# Shaping a minibinder against Mythimna OBP2

The starting design is a 64-residue helical minibinder that meets its target, OBP2 from Mythimna, mainly through its second and third helices and the loop between them.

Target sequence: MSDFTCIILCALVMSISRVDAGVPLGLGDINAILLDCANKNKVTNDQLRAVVKSQDTTNVNPCFFACLFKKSRFLNGKGDLDVNAGLAYVKQVMPNRPEIAMVENVVKKCESVKNVPVKDGAAGCERAALVVACLVEQKKTLKPK

Starting binder: SPERRARLRGLPPEEREEVVREAGPYLFLSLFAGIGVEMLDDEEAAEDMEDAIDVFLDDFEEQQ

Co-folded model of the target and the binder:
């Protein structure tokens, strides 16, 4: 009796845990997005470390950022910036993260980039470069904490 | 730290995936919004996340 009951309870717990895995639904996708976009745009791990640790985007193909922004819905298929769509995506795939409020603040300060003319249309690489440049500038305002 | 990173790399795949699980989201956010592990309230948690990001990037390199 107790062994049978334990087996049923363990199966129920594992089922419940897998349903709750909807929160990490986007975590595996995020890793795949990073790998896919870096491979397609020939971005090395040293370049990724430089962006993360020192905000040095100097040698990074801007089409890498366009790839990331398109997969996260910050850019649509036409190459247009859509901050609200991107924030909705981030909140969906990474819910309950305290840093999301900071992301929202910074990204909204860069929304005006959508009005800057670019020449590469749906590719979105020029738009992405402008967004990244703005984001790097906004980090300086986060410095106090 | 190199020592912690070496220990993380030696973990079984399931445990290593669990430890570095949050590293991808922080890397992703830092690429979008110029935020980093210094945004964590706890210095020890920030150091742990930085080590996890380094392990994640090392694994990433092996896949390229």
């Amino acid at each position: 009796m107790s062994d049978f009951t334990c087996i049923i309870l363990c199966a129920l717990v594992m089922s419940i845990s897998r349903v709750d895995a909807g929160v990490p639904l986007g975590l595996g996708d995020i890793n795949a997005i990073l790998l896919d976009c870096a491979n397609k745009n020939k971005v090395t791990n040293d370049q990724l470390r430089a962006v993360v640790k020192s905000q040095d985007t100097t040698n990074v193909n801007p089409c890498f950022f366009a790839c990331l922004f398109k997969k996260s819905r910050f850019l649509n298929g036409k190459g247009d910036l859509d901050v609200n769509a991107g924030l909705a995506y981030v909140k969906q795939v990474m819910p309950n993260r305290p840093e999301i409020a900071m992301v929202e603040n910074v990204v909204k300060k860069c929304e005006s980039v959508k009005n800057v003319p670019v020449k590469d249309g749906a590719a979105g690489c020029e738009r992405a470069a402008l967004v990244v440049a703005c984001l790097v500038e906004q980090k300086k305002t986060l410095k106090p904490k | 730290s190199p020592e912690r990173r070496a220990r993380l790399r030696g973990l079984p795949p399931e445990e290593r995936e669990e430890v570095v699980r949050e590293a991808g989201p922080y890397l992703f956010l830092s690429l979008f919004a110029g935020i980093g592990v210094e945004m964590l309230d706890d210095e020890e948690a920030a150091e742990d996340m930085e080590d996890a990001i380094d392990v994640f990037l090392d694994d990433f390199e092996e896949q390229q």

On the binder's second helix, Phe28, Leu29, Leu31 and Phe32 lie against nonpolar target residues such as Leu34, Phe64, Phe69 and Met94. On its third helix, Phe56, Leu57 and Phe60 cover a patch that includes target Leu34, Leu35 and Leu48. Acidic binder residues pair with target Arg49, Lys53, Arg97 and Lys139.

All structures and binding changes here come from a model's predictions, and none is measured. Each candidate makes one or two swaps in the parent, the best binder so far.

## 1. Met39 to Leu

Problem: Should the Met39 to Leu candidate be considered a downgrade from the parent?

Solution: No, it is predicted to be essentially a lateral move. In the binder's loop, leucine rests on target Met102 just as methionine does, so either nonpolar side chain seems adequate. The parent stays.

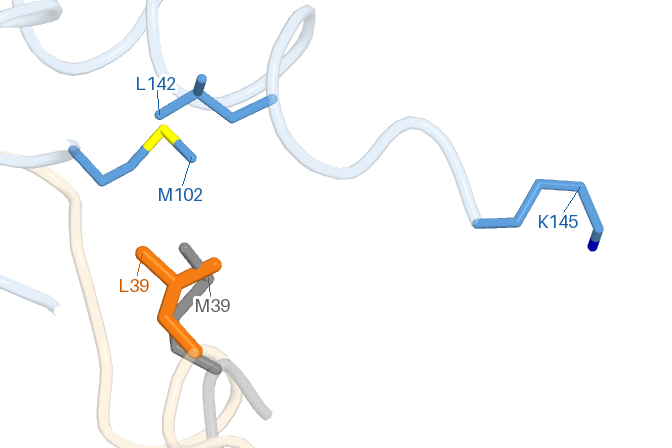
Met39 to Leu near target Met102, with the old side chain gray, the new one orange and the target's residues blue. Each close-up shows one of several predicted models, with close polar atoms joined by dashes; the discussion ignores those that don't recur across predictions.

## 2. Arg21 to Thr and Leu57 to Tyr

Problem: Do Arg21 to Thr and Leu57 to Tyr together weaken binding?

Solution: Yes, the model says they do, and both are dropped. In the parent, Arg21 lies against target Leu27, while Leu57 nestles against target Leu48 and Arg49. The candidate cannot be placed reliably on the target, so its contacts offer no explanation.

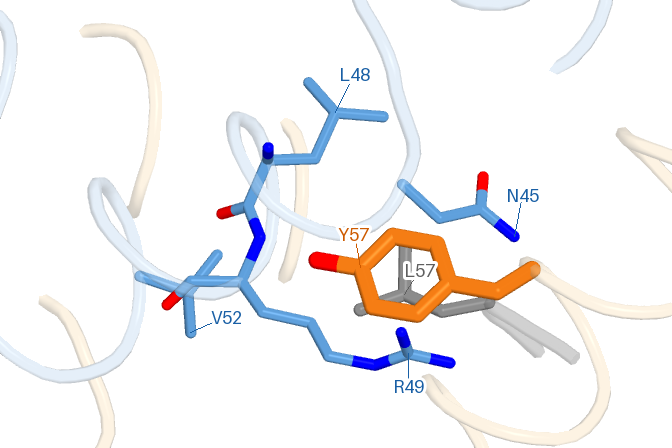
Leu57 to Tyr, with target Asn45, Leu48, Arg49 and Val52.

## 3. Pro25 to Glu

Problem: Good or bad for binding: Pro25 to Glu?

Solution: Neither, by prediction. On the second helix, proline touches target Leu27 and Met94, whereas glutamate keeps only Met94. Binder Glu22 also loses its salt bridge to target Arg97, at no evident net cost. The parent is kept.

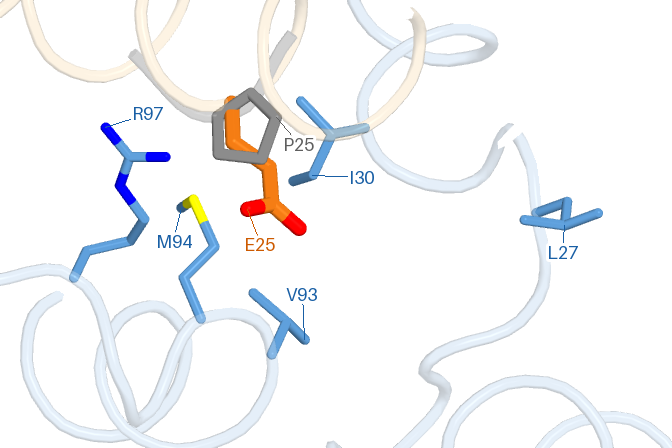
Pro25 to Glu among target Leu27, Met94 and Arg97.

## 4. Glu50 to Val

Problem: Does Glu50 to Val weaken or strengthen the binder's grip?

Solution: Neither, the computed grip is essentially unchanged. Glutamate on the third helix forms a salt bridge with target Lys53, which valine only grazes. That charge pair appears dispensable, perhaps because binder Asp54 also pairs with the lysine. The swap is set aside.

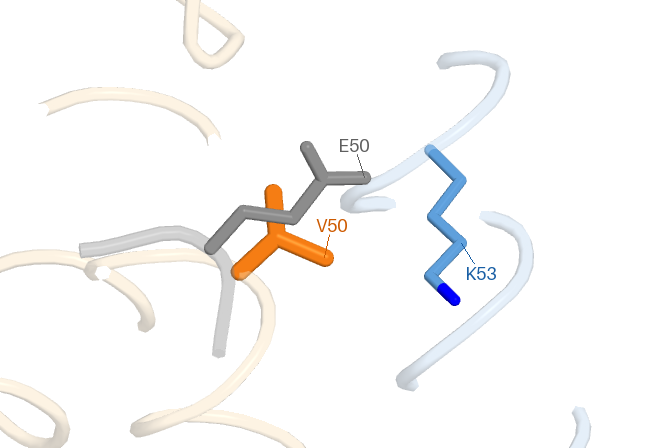
Glu50 to Val beside target Lys53.

## 5. Val20 to Leu and Met39 to Leu

Problem: Does combining Val20 to Leu with Met39 to Leu favour binding or disfavour it?

Solution: It is predicted to favour it, and this candidate becomes the parent. Val20 has no lasting target contact, but the longer leucine just reaches target Leu27. Leu39 keeps target Met102 and adds Glu99 as the binder shifts position. Since Leu39 alone is neutral, the gain probably needs Leu20, although its faint contact explains little.

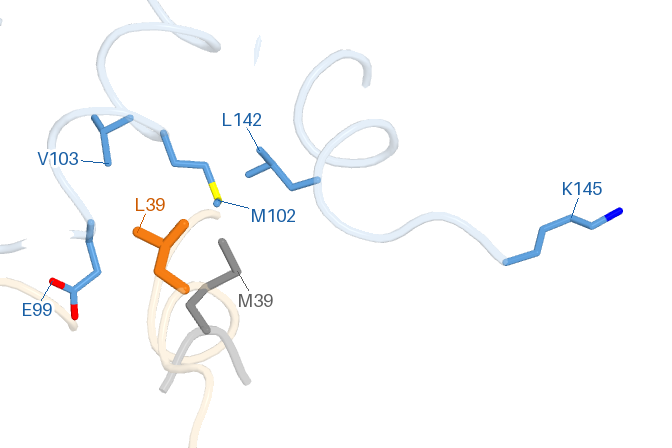
Met39 to Leu, with target Glu99, Met102 and Val103.

## 6. Arg21 to Lys

Problem: Is Arg21 to Lys a step down from the parent?

Solution: No, the model sees a step sideways. Arginine brushes target Gly26 and Leu27, and lysine brushes only Leu27. Exchanging one long, positive side chain for another seems to matter little at so light a contact. Arg21 remains.

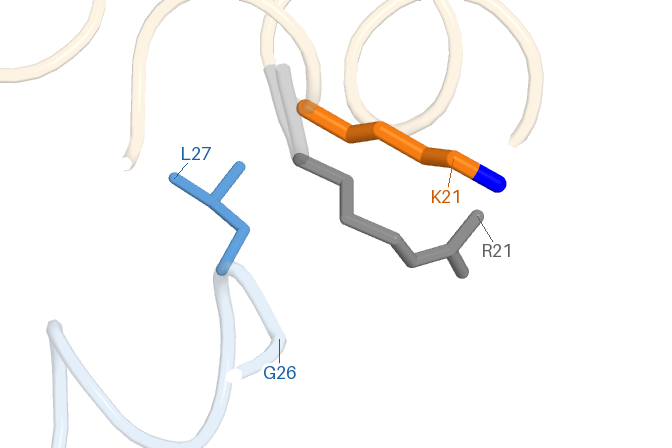
Arg21 to Lys near target Gly26 and Leu27.

## 7. Phe32 to Leu and Leu57 to Trp

Problem: Do Phe32 to Leu and Leu57 to Trp weaken binding?

Solution: Yes, predicted binding falls, so neither is kept. At position 32, leucine retains target Phe69 but trades Phe74 for Leu68. At 57, the bulky tryptophan reaches target Leu34, Leu48 and Val52, giving up contact with Arg49 and the backbone hydrogen bond to Asn45. Either swap could be responsible.

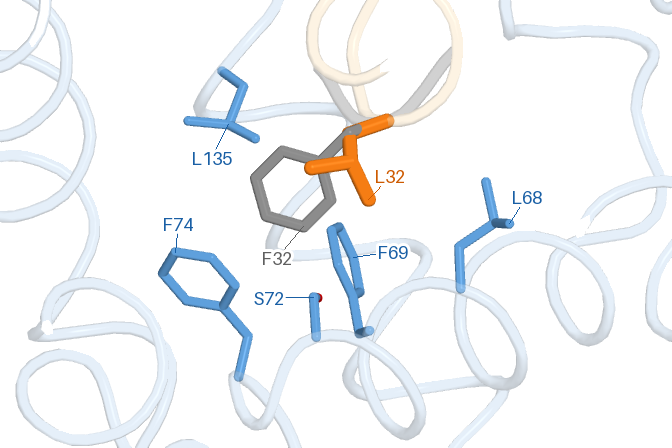
Phe32 to Leu among target Leu68, Phe69 and Phe74.

## 8. Glu17 to Leu and Tyr26 to Leu

Problem: Good or bad for binding: Glu17 to Leu with Tyr26 to Leu?

Solution: Bad, in the model, and the parent stands. Neither residue at 17 holds a target contact. Tyr26 lies on target Met94 and Glu99 and hydrogen-bonds to Arg97 and Glu99. Leucine, with no hydroxyl, merely leans on Arg97, and the binder moves. That makes position 26 the likelier cause, though it is not tested alone.

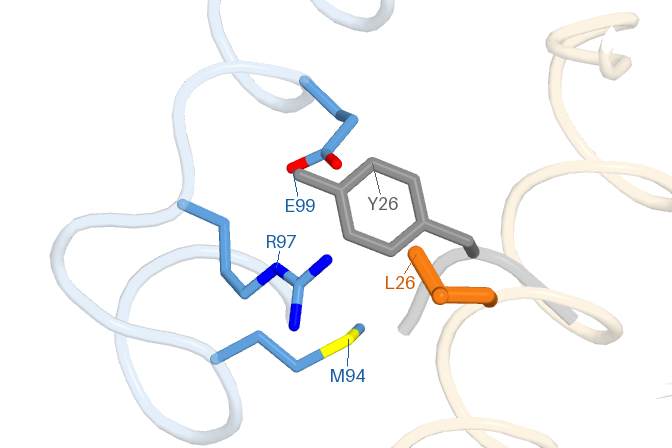
Tyr26 to Leu, with target Met94, Arg97 and Glu99.

## 9. Arg21 to Leu and Glu38 to Asp

Problem: Do Arg21 to Leu and Glu38 to Asp loosen or tighten the grip?

Solution: Neither, the expected grip is much the same. Leu21 sits more closely than arginine against target Gly26 and Leu27. In the loop, Asp38 preserves the salt bridge to target Lys139 and adds a backbone hydrogen bond to Lys143. The shorter acid seems sufficient, but neither swap is carried forward.

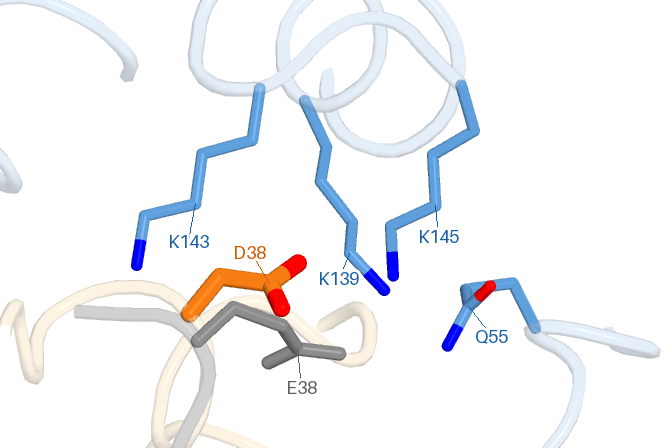
Glu38 to Asp near target Lys139 and Lys143.

## 10. Leu20 to Ile and Leu29 to Phe

Problem: Does Leu20 to Ile with Leu29 to Phe favour binding or disfavour it?

Solution: The prediction is that it disfavours it, so both leucines stay. Ile20 grazes target Asn31 instead of Leu27. Phe29 keeps target Met94 and adds Val90 and Val103, while binder Pro25 and Phe28 lose contacts with target Val93 and Tyr89. The ring may displace its neighbours, but the two swaps cannot be separated.

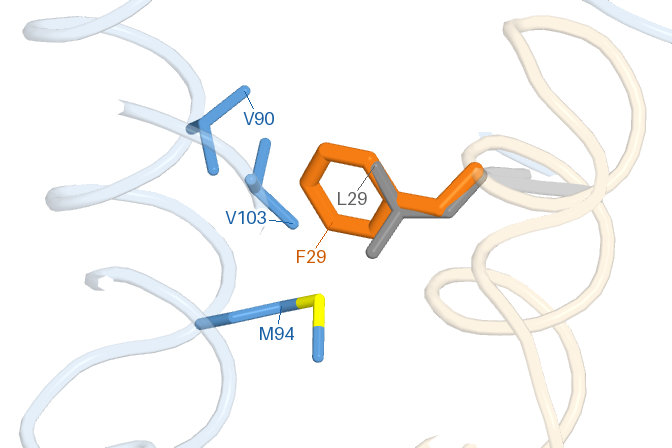
Leu29 to Phe among target Val90, Met94 and Val103.

## 11. Phe32 to Ile

Problem: Should Phe32 to Ile count as a downgrade?

Solution: No, it is a predicted upgrade and becomes the parent. Isoleucine holds on to target Phe69 and Phe74 and adds Leu68, and binder Gly34 gains a backbone hydrogen bond to target Lys139. A compact, branched side chain probably fits this nonpolar pocket better than a ring. Shape may matter as well as size, since leucine at this position misses Phe74.

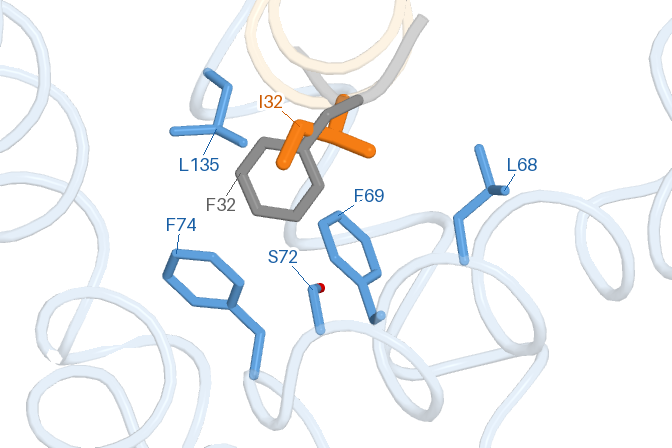
Phe32 to Ile, with target Leu68, Phe69 and Phe74.

## 12. Leu31 to Asn

Problem: Does Leu31 to Asn weaken binding?

Solution: Yes, according to the model, and the swap is discarded. Leucine, on the second helix, is surrounded by target Leu34, Leu48, Val51 and Val52, whereas asparagine meets only Leu68. A small polar amide probably fills this oily pocket poorly and pays a price for leaving water.

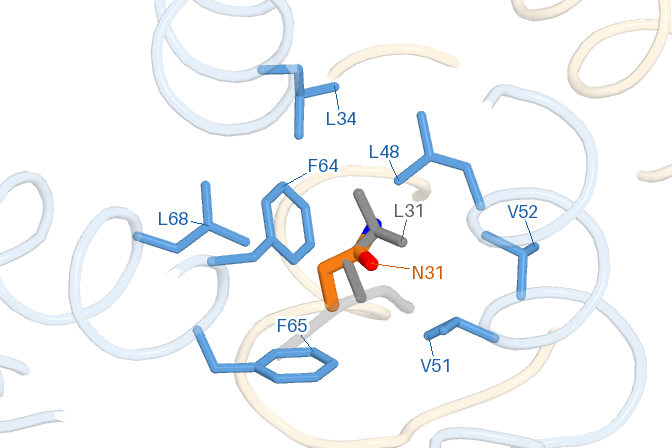
Leu31 to Asn among target Leu34, Leu48, Val51, Val52 and Leu68.

## 13. Leu27 to Phe and Leu57 to Ile

Problem: Good or bad for binding: Leu27 to Phe with Leu57 to Ile?

Solution: Bad, with a large predicted loss, so the parent is retained. Binder Phe27 keeps target Leu34 and adds Val52. Ile57 preserves leucine's contacts with target Asn45, Leu48 and Arg49. These contacts do not account for the drop.

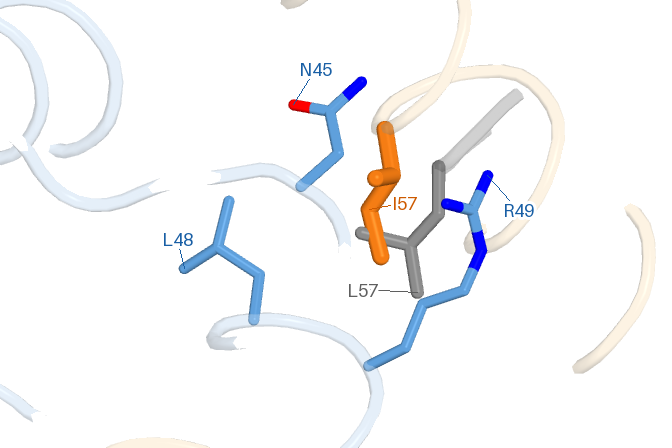
Leu57 to Ile beside target Asn45, Leu48 and Arg49.

## 14. Pro25 to Glu and Ala33 to Leu

Problem: Do Pro25 to Glu and Ala33 to Leu weaken or strengthen the grip?

Solution: They strengthen the predicted grip greatly, making this the new parent. Ala33 scarcely reaches target Leu135 and Lys139, but leucine extends among target Phe74, Ile100, Val103 and Val107. Glu25 gives up proline's contacts with target Ile30 and Val93, keeps Met94 and forms a salt bridge with Arg97. Glu25 alone is neutral in candidate 3, which points to leucine filling a nonpolar hollow, though the new salt bridge may also help.

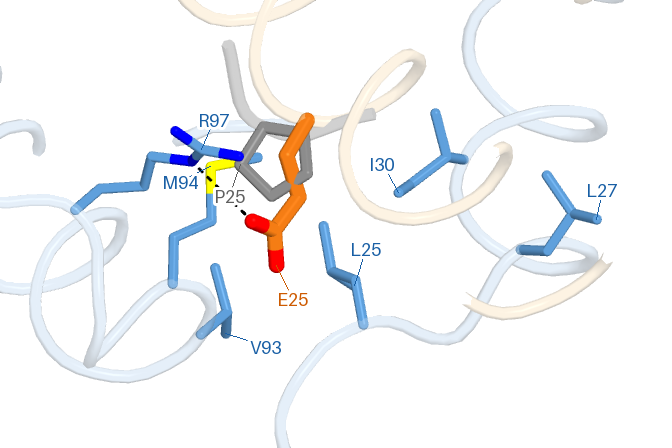
Pro25 to Glu, with target Ile30, Val93, Met94 and Arg97.

## 15. Glu38 to Tyr and Phe56 to Gln

Problem: Does Glu38 to Tyr with Phe56 to Gln favour binding or disfavour it?

Solution: It strongly disfavours computed binding, and both swaps are dropped. Tyr38 touches target Lys139, Lys143 and Lys145 but has no charge for a salt bridge. Gln56 keeps target Asn31 while losing the ring's hold on Leu27 and Leu34, and the binder shifts. Either the lost charge pair or the lost nonpolar cover could be to blame.

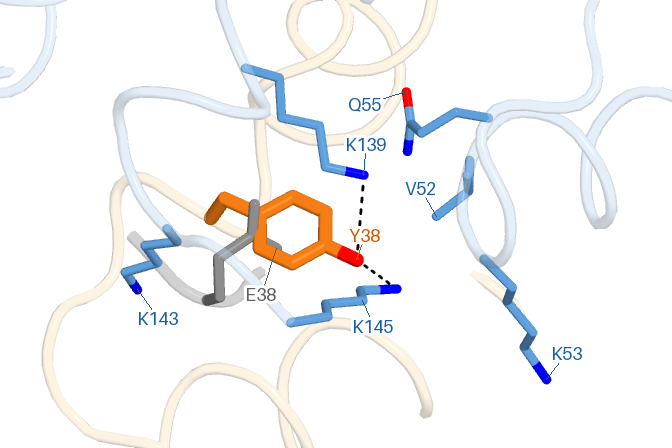
Glu38 to Tyr near target Lys139, Lys143 and Lys145.

## 16. Leu31 to Val and Leu57 to Glu

Problem: Is the candidate with Leu31 to Val and Leu57 to Glu a downgrade?

Solution: Yes, a steep predicted one, and the parent stays. In the parent, Leu31 contacts target Leu48, Val51, Phe64 and Leu68, and Leu57 also touches Leu48. The candidate has no dependable placement. Shrinking one side chain and charging the other could undermine this nonpolar patch, but that is conjecture.

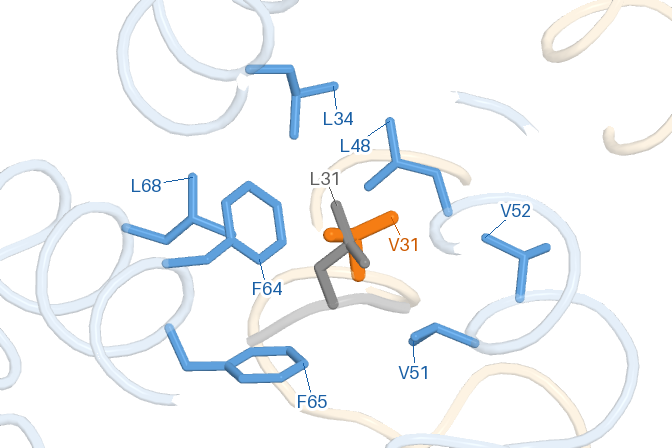
Leu31 to Val, with target Leu48, Val51, Phe64 and Leu68.

## 17. Arg21 to Lys and Leu31 to Tyr

Problem: Do Arg21 to Lys and Leu31 to Tyr weaken binding?

Solution: No, they are predicted to strengthen it, and the candidate becomes the parent. Lys21 touches target Gly26 and Leu27 as arginine does. Tyr31 retains leucine's partners, adds target Leu34 and hydrogen-bonds to the backbone of target Leu48. Because Lys21 alone is neutral in candidate 6, tyrosine is the likelier contributor. Unlike asparagine, it offers a polar group along with a broad nonpolar surface.

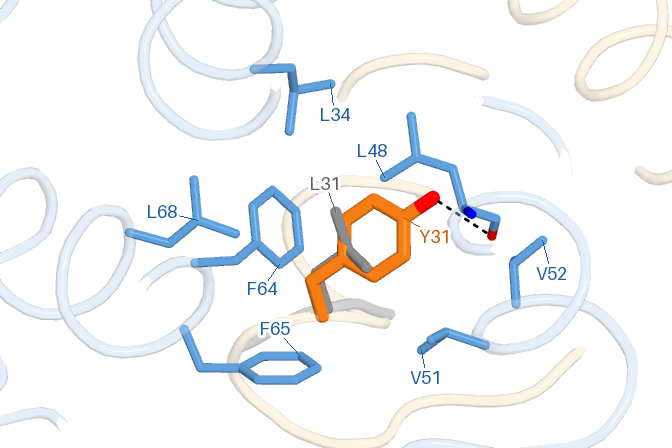
Leu31 to Tyr among target Leu34, Leu48, Val51, Phe64 and Leu68.

## 18. Tyr26 to Val and Leu40 to Phe

Problem: Good or bad for binding: Tyr26 to Val with Leu40 to Phe?

Solution: Very bad, by prediction, so neither is adopted. Tyr26 rests on target Arg97, whereas valine only skims Arg97 and Glu99. In the loop, Phe40 loses leucine's faint contact with target Glu99. Binder Ile32 and Leu33 also let go of target Phe74 and Ile100, suggesting a disturbed core, though neither swap is isolated.

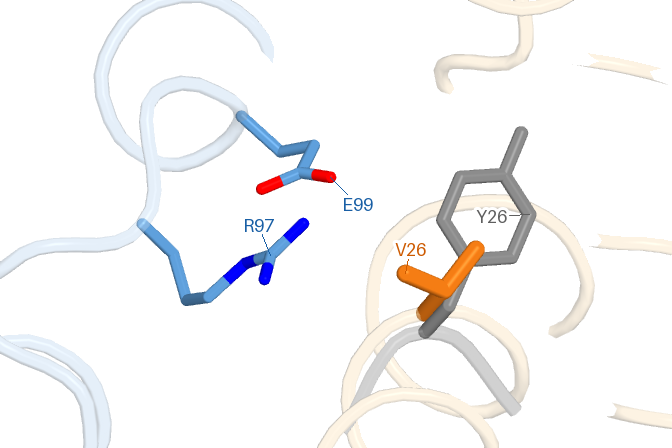
Tyr26 to Val beside target Arg97 and Glu99.

## What this target wants

The best design is candidate 17, which has a confidently modelled interface and is predicted to bind far better than the start. It carries Val20 to Leu, Arg21 to Lys, Pro25 to Glu, Leu31 to Tyr, Phe32 to Ile, Ala33 to Leu and Met39 to Leu.

Final binder: SPERRARLRGLPPEEREEVLKEAGEYLFLSYILGIGVELLDDEEAAEDMEDAIDVFLDDFEEQQ

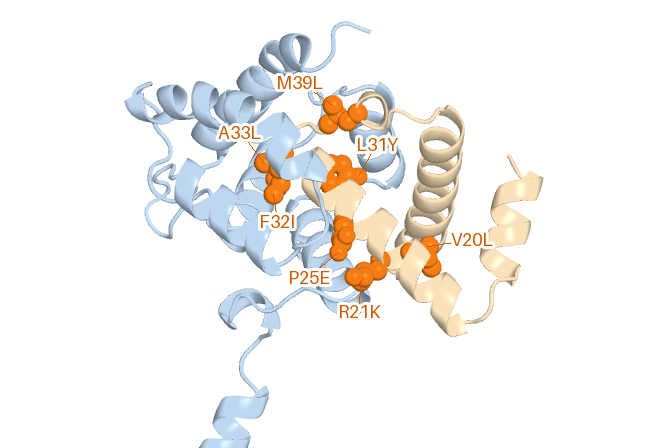
The whole final complex, with the target pale blue, the binder pale orange and the side chains that differ from the start as orange spheres.

The predictions favour a well-fitted nonpolar core on the binder's second helix. Position 31 suits tyrosine, which packs among target Leu34, Val51 and Phe64 and bonds to the Leu48 backbone. Position 32 suits isoleucine against target Leu68, Phe69 and Phe74, and position 33 suits leucine reaching target Ile100, Val103 and Val107. Binder Phe28 and Leu29 complete this core, while Phe56, Leu57 and Phe60 form a second patch on the third helix.

Around these, the favoured design has leucines at 20 and 39 and acids at 25, 38, 54 and 58 that pair with the target's arginines and lysines. Positions 21 and 50 appear tolerant.

The predictions argue against a small polar residue at 31. They also suggest keeping binder Tyr26, Leu27, Leu29, Phe56, Leu57 and an acid at 38, although that evidence comes from paired swaps. Extra contacts alone are no guarantee, since several candidates with larger rings touch more of the target and still fare worse in the model.